# Substitutions in a minibinder against a death-on-curing toxin

The target was a type II toxin-antitoxin system death-on-curing family toxin from Pseudomonadota.

Target sequence: MERKLLQSTLARPRQISAYVRAPSIIDMAAAYTAEIVRNHPFIDGNKRTGFMAGVLFLEPNGYRFTASEEDAAQAVLGLAAGTLDEQGYAAFLRANASFL

Starting binder: SEELKRLLDKLIEAAERIANGELVDEESVEAIRELKRQFEGFFEALFDIFEMVIKRAASGEKPTKREREFSKDSAKFLKALKKEYVN

Predicted structure:
Amino acid sequence: MERKLLQSTLARPRQISAYVRAPSIIDMAAAYTAEIVRNHPFIDGNKRTGFMAGVLFLEPNGYRFTASEEDAAQAVLGLAAGTLDEQGYAAFLRANASFL
Amino acid sequence: SEELKRLLDKLIEAAERIANGELVDEESVEAIRELKRQFEGFFEALFDIFEMVIKRAASGEKPTKREREFSKDSAKFLKALKKEYVN
């Protein structure tokens, strides 16, 4: 029982090997928002721009963002103030994004 | 430099067209790719998303409301970048 897919063309029947998981779409969206919100100090409106960048990454990847504007604003403010870390913002997105 | 000024001017125009719901040309796609190369390591998230938006608009896809709003902000950012890095 149990075999992880091996990405090689080995001669034996497939042998499961360690699989390094790529970041999820949600994790990547959160990283986009966090980078813009925290690392672009001369962008006027960097909180709004960072929020939109993350949502724009989600939508073509099959997610629908469903949070209220108020909840989104609070999450982004927490990220900007440092009271919410990137992992916490990813959790916010995960709770507020529906996969089609 | 004059090369950077030209790239930023082209991309400011592209951002403004997308903000107005208009399409852009393939030269806009090349311009964002070149700008990303010149600013390698900086503003990568903003430029990645802007490239995605430009590629859709260059392929004939009508900009969505979120893409238009993002492009308004991108135009403001590019103008600020031009002021900071172009004489």

All structures and binding effects were computed rather than measured, and may be mistaken.

## Round 1: Arg45 and Glu73

The binder received arginine in place of Ala45 and glutamate in place of Asp73. Ala45, on helix 3, had nestled against target Tyr32, Glu35 and Ile36, while Asp73, on helix 4, had hydrogen-bonded to target Thr49.

Predicted affinity decreased, and the starting design remained the running best. Glu73 formed a salt bridge with target Arg48, but Arg45 lay against target Pro13 and Tyr32, leaving Glu35 and Ile36. Arginine may have been too large for alanine's niche.

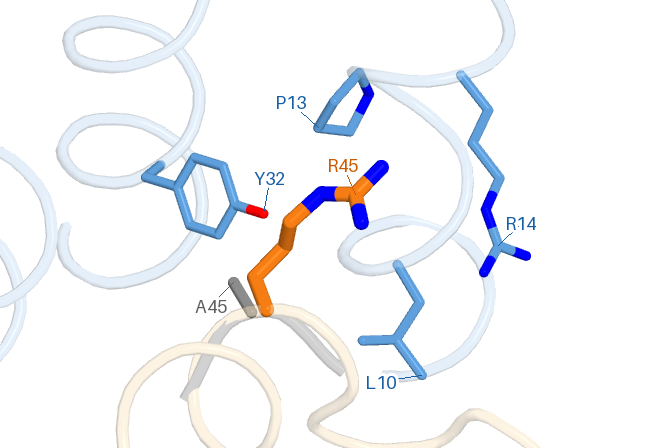
Arginine (orange) in place of Ala45 (gray), with target Pro13 and Tyr32 (blue) and the old binder laid onto the new pose. Here and below, any dashes link polar atoms that lie close in one sampled model; the text goes by what most predictions agree on, which may be fewer bonds.

## Round 2: Pro66 and Gly69

Helix 4 took proline in place of Arg66 and glycine in place of Glu69. Arg66 had touched target Val55 and Leu56 and paired with Glu59; binder Glu69 had touched target Met52 and paired with Arg48.

Computed binding went down, so both were dropped. Pro66 kept only Leu56, and both salt bridges vanished. Proline and glycine may also have destabilized the helix.

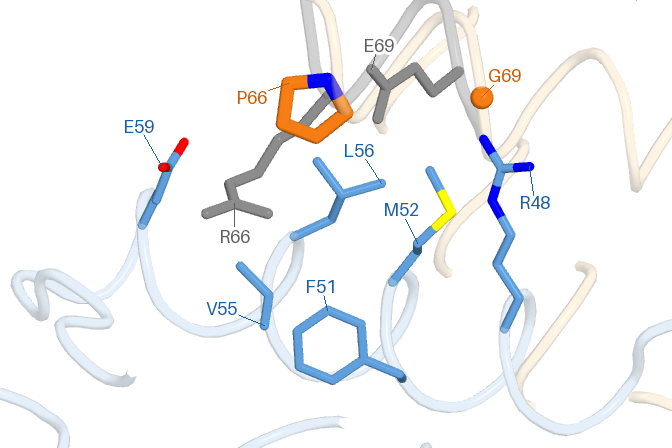
Proline and glycine in place of Arg66 and Glu69, with target Arg48, Leu56 and Glu59.

## Round 3: Lys52

Lysine was tried in place of binder Met52, a helix 3 residue resting on target Pro60.

Predicted affinity fell sharply, and methionine stayed. No reliable bound structure emerged, but a charge was probably costly at this nonpolar contact.

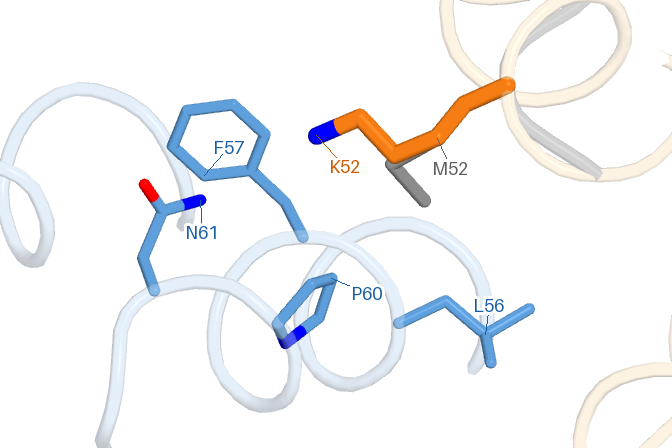
Lysine in place of Met52, overlaid on the earlier pose beside target Phe57 and Pro60.

## Round 4: Val48

Helix 3 received valine in place of Asp48, which had leaned on target Tyr32 and hydrogen-bonded to it.

Predicted affinity rose, making this the running best. Valine kept the contact without the hydrogen bond, suggesting that a nonpolar neighbor suited the tyrosine ring better than a carboxylate.

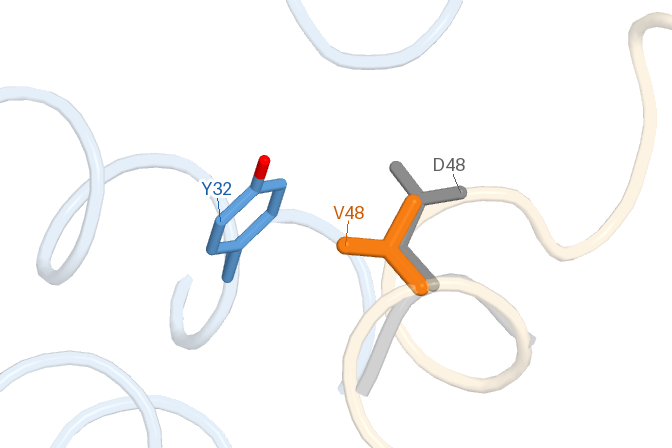
Valine in place of Asp48, beside target Tyr32.

## Round 5: Ile45 and Lys66

This round combined isoleucine in place of Ala45 with lysine in place of Arg66. Besides filling its niche, Ala45 had made a backbone hydrogen bond to target Glu35; Arg66 had paired with target Glu59.

Computed binding went down steeply, and the pair was discarded. The complex could not be modelled with confidence. Since lysine preserved the charge, crowding by the branched isoleucine seemed the likelier cause.

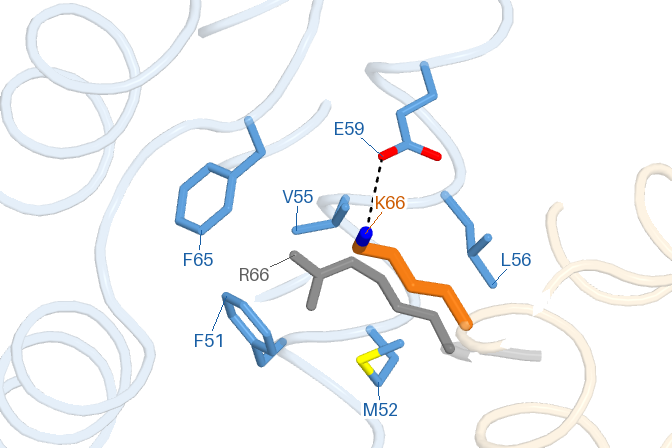
Lysine in place of Arg66, with target Val55, Leu56 and Glu59.

## Round 6: Lys52 alongside Val48

Lysine in place of binder Met52 was tried on the running best, where methionine touched both Phe57 and Pro60 of the target.

A large decrease in predicted affinity ruled it out. The binder again had no dependable placement, consistent with this hydrophobic patch disfavoring charge.

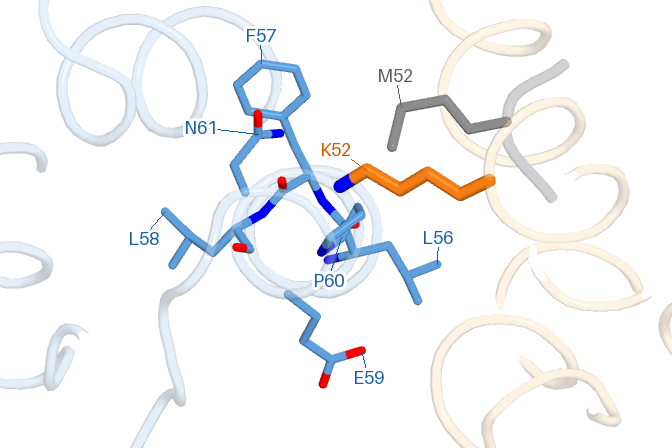
Lysine in place of Met52, superimposed on the earlier pose near target Leu56, Phe57 and Pro60.

## Round 7: Met44 and Gln52

Helix 3 took methionine in place of Glu44 and glutamine in place of Met52. The Glu44 backbone had hydrogen-bonded to target Glu35, and Met52 had covered target Phe57 and Pro60.

Predicted affinity fell far below the running best, and neither was kept. No trustworthy pose resulted. Glutamine is near methionine in size but polar, so lost hydrophobic contact was plausible, though Met44 could have contributed.

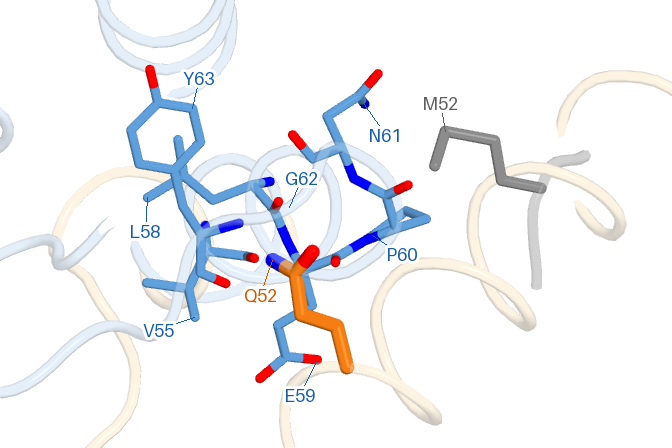
Glutamine in place of Met52, laid onto the earlier pose near target Glu59, Pro60 and Asn61.

## Round 8: Pro84

Proline went in place of Glu84, which lay against target Phe42 from the end of binder helix 4.

Computed binding went down markedly, so glutamate stayed. The binding geometry was uncertain; proline, lacking a backbone amide hydrogen, may have disrupted the helix.

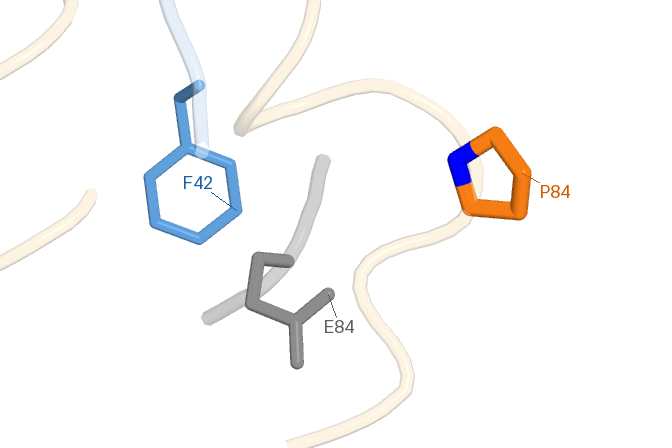
Proline in place of Glu84, overlaid on the earlier pose beside target Phe42.

## Round 9: Leu66 and Glu73

Helix 4 received leucine in place of Arg66 and glutamate in place of Asp73. Arg66 had contacted target Val55, Leu56 and Glu59, and Asp73 had hydrogen-bonded to target Thr49.

Predicted affinity increased, and both joined Val48 in the running best. Leu66 gave up the Glu59 salt bridge but lay across target Met52, Val55 and Leu56, a nonpolar surface likely to suit it. The longer Glu73 formed a salt bridge with target Arg48 while still touching Thr49. Either could have driven the gain, although Glu73 had also been in round 1's losing pair.

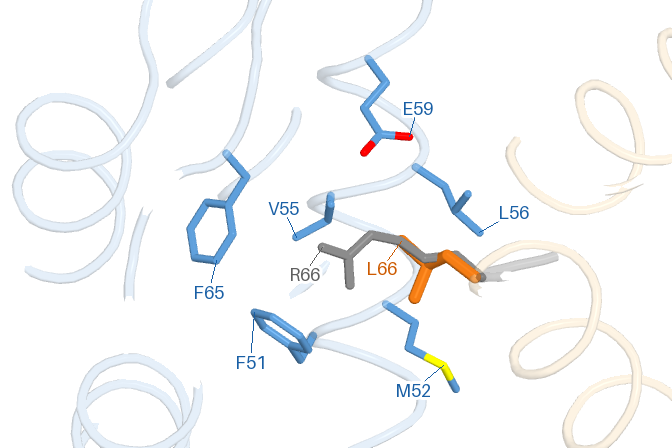
Leucine in place of Arg66, with target Met52, Val55, Leu56 and Glu59.

## Round 10: Phe45

Phenylalanine was tried in place of Ala45, which sat against target Tyr32, Glu35 and Ile36.

Predicted affinity decreased greatly, and alanine was retained. The binder shifted: Phe45 lost Ile36 and the backbone bond to Glu35, and binder Phe43 left target His40 and Phe42, although binder Leu46 gained contacts. The ring apparently could not fit where the helix approached so closely.

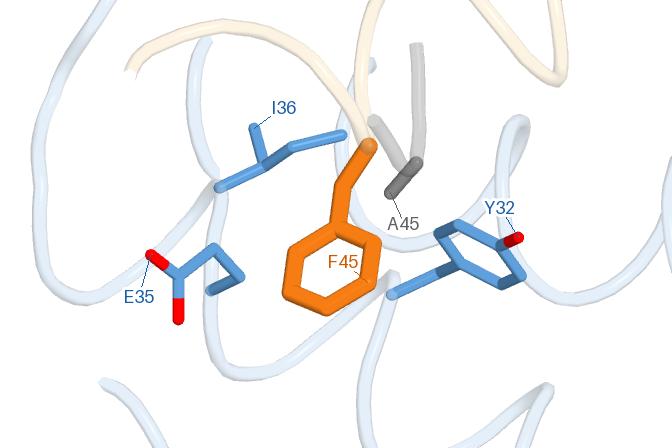
Phenylalanine in place of Ala45, with target Tyr32, Glu35 and Ile36.

## Round 11: Phe49 and His70

The binder took phenylalanine in place of Ile49 and histidine in place of Phe70. From helices 3 and 4, both old residues had met target Ala53 and Leu56, with Ile49 also reaching Tyr32 and Phe57, and Phe70 reaching Thr49.

Computed binding went down heavily, and both were rejected. With no credible pose to inspect, extra bulk and added polarity in this hydrophobic center were each possible causes.

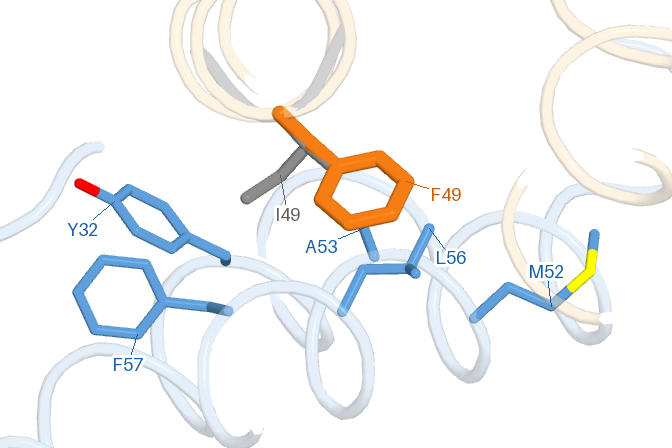
Phenylalanine in place of Ile49, laid onto the earlier pose among target Tyr32, Ala53, Leu56 and Phe57.

## Round 12: Trp44 and Tyr69

Next came tryptophan in place of Glu44, whose backbone bonded to target Glu35, and tyrosine in place of binder Glu69, which touched target Met52.

Predicted affinity fell, leaving the running best unchanged. Trp44 spread over target Pro13, Ala31, Tyr32 and Glu35, and Tyr69 hydrogen-bonded to target Arg48. However, the backbone bonds to Glu35 and binder Glu73's salt bridge disappeared, perhaps outweighing the added contact.

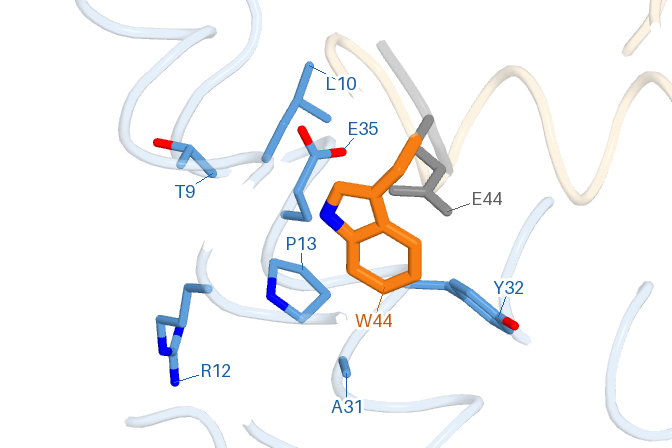
Tryptophan in place of Glu44, with target Pro13, Ala31, Tyr32 and Glu35.

## Round 13: Leu18 and Tyr46

Leucine went in place of Ile18, on helix 1 without lasting target contact, and tyrosine in place of Leu46, on helix 3 against target Ile43.

Computed binding held about level, and neither was adopted. Leu18 stayed off the target, while Tyr46 met target Ile36, His40 and Thr49. The contacts did not explain why this wider reach brought no gain.

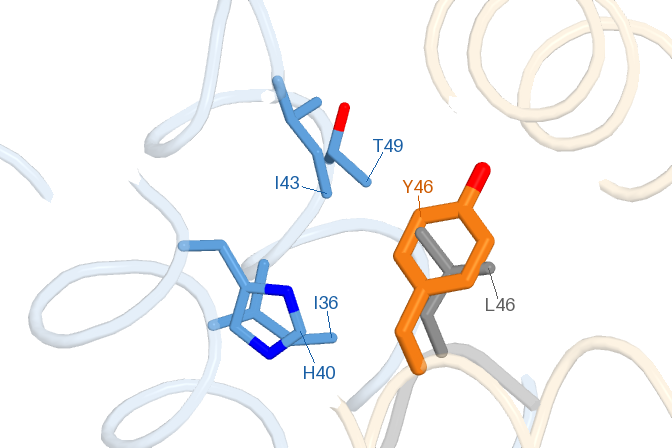
Tyrosine in place of Leu46, with target Ile36, His40, Ile43 and Thr49.

## Round 14: Ile42 and Gly80

The binder received isoleucine in place of Phe42, a loop residue touching target Gln7, and glycine in place of Ala80, on helix 4 against target Phe42.

Predicted affinity was essentially unchanged, so the running best stood. Neither new residue held a contact, suggesting that the old ones mattered little. Binder Glu73 also lost its salt bridge without evident cost.

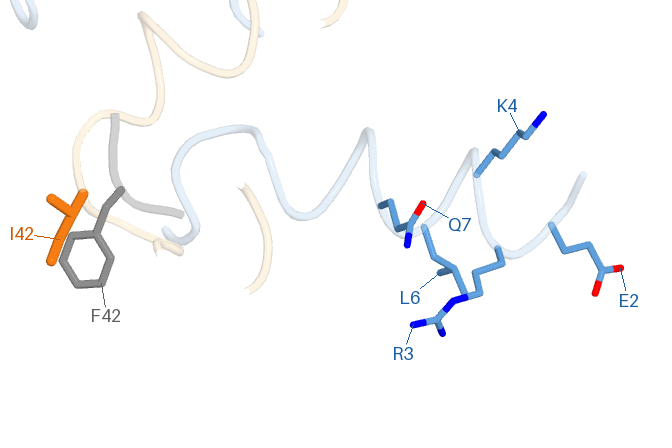
Isoleucine in place of binder Phe42, with target Leu6 and Gln7.

## Round 15: Arg69 and Ile81

Helix 4 took arginine in place of Glu69, which rested on target Met52, and isoleucine in place of Leu81, which only grazed target Phe42.

Computed binding went up, and both were carried forward. Arg69 just brushed target Met52 and Glu69, and Ile81 made no persistent contact. The binder shifted, bringing its Ala80 onto target Ile43 and drawing its Phe43 and Phe77 off target Phe42. Attraction to target Glu69 may have helped, but these faint contacts did not settle the cause.

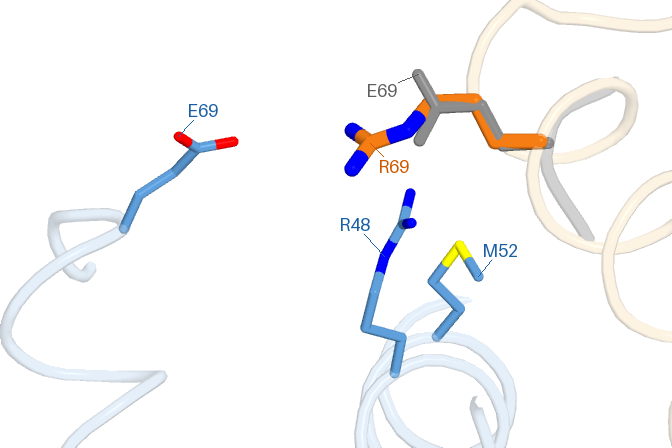
Arginine in place of binder Glu69, with target Arg48, Met52 and Glu69.

## Round 16: Lys45 and Ile52

Helix 3 received lysine in place of Ala45 and isoleucine in place of Met52. Alanine had adjoined target Tyr32, Glu35 and Ile36, and methionine had reached target Phe57 and Pro60.

Predicted affinity fell steeply, and both were discarded. Lys45 formed a salt bridge with Glu35, but its Ile36 contact and the backbone bonds to Glu35 were lost. Ile52 made no stable contact, so excess length at one site and insufficient reach at the other may both have hurt.

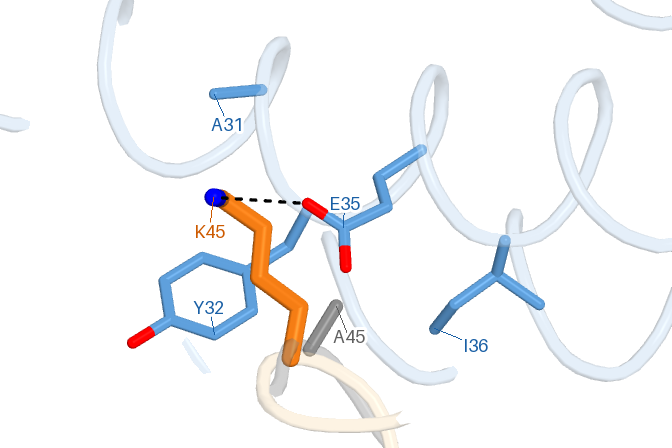
Lysine in place of Ala45, with target Ala31, Tyr32, Glu35 and Ile36.

## The resulting design

The overall best came from round 15 and carried Val48, Leu66, Arg69, Glu73 and Ile81. Its predicted affinity was far above the start's, and its interface was modelled with confidence.

Final binder: SEELKRLLDKLIEAAERIANGELVDEESVEAIRELKRQFEGFFEALFVIFEMVIKRAASGEKPTKLERRFSKESAKFLKAIKKEYVN

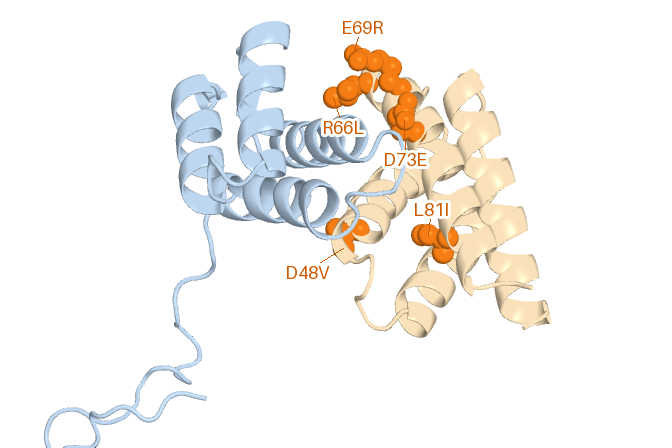
The final complex, with the target pale blue, the binder pale orange and the substituted side chains as orange spheres.

## What this target wants

The predictions favored a hydrophobic face on binder helices 3 and 4. Ile49 and Phe70 covered target Ala53 and Leu56, flanked by valine at 48 on target Tyr32 and leucine at 66 on target Met52, Val55 and Leu56. Binder Phe77, never varied, contacted target Ile36, His40, Ile43 and Thr49.

Binder position 45 fared best as a small alanine, letting the backbone approach target Glu35, and position 52 as a long, nonpolar methionine reaching target Phe57 and Pro60. Glutamate at 73, near target Arg48, and arginine at 69 were favored only within paired substitutions.

The predictions argued against bulk at 45, charge at 52 and proline in helix 4. Less certainly, they disfavored polar or shorter residues at 52, disturbing the Ile49 and Phe70 pair, and adding aromatic contacts at the expense of the backbone hydrogen bonds.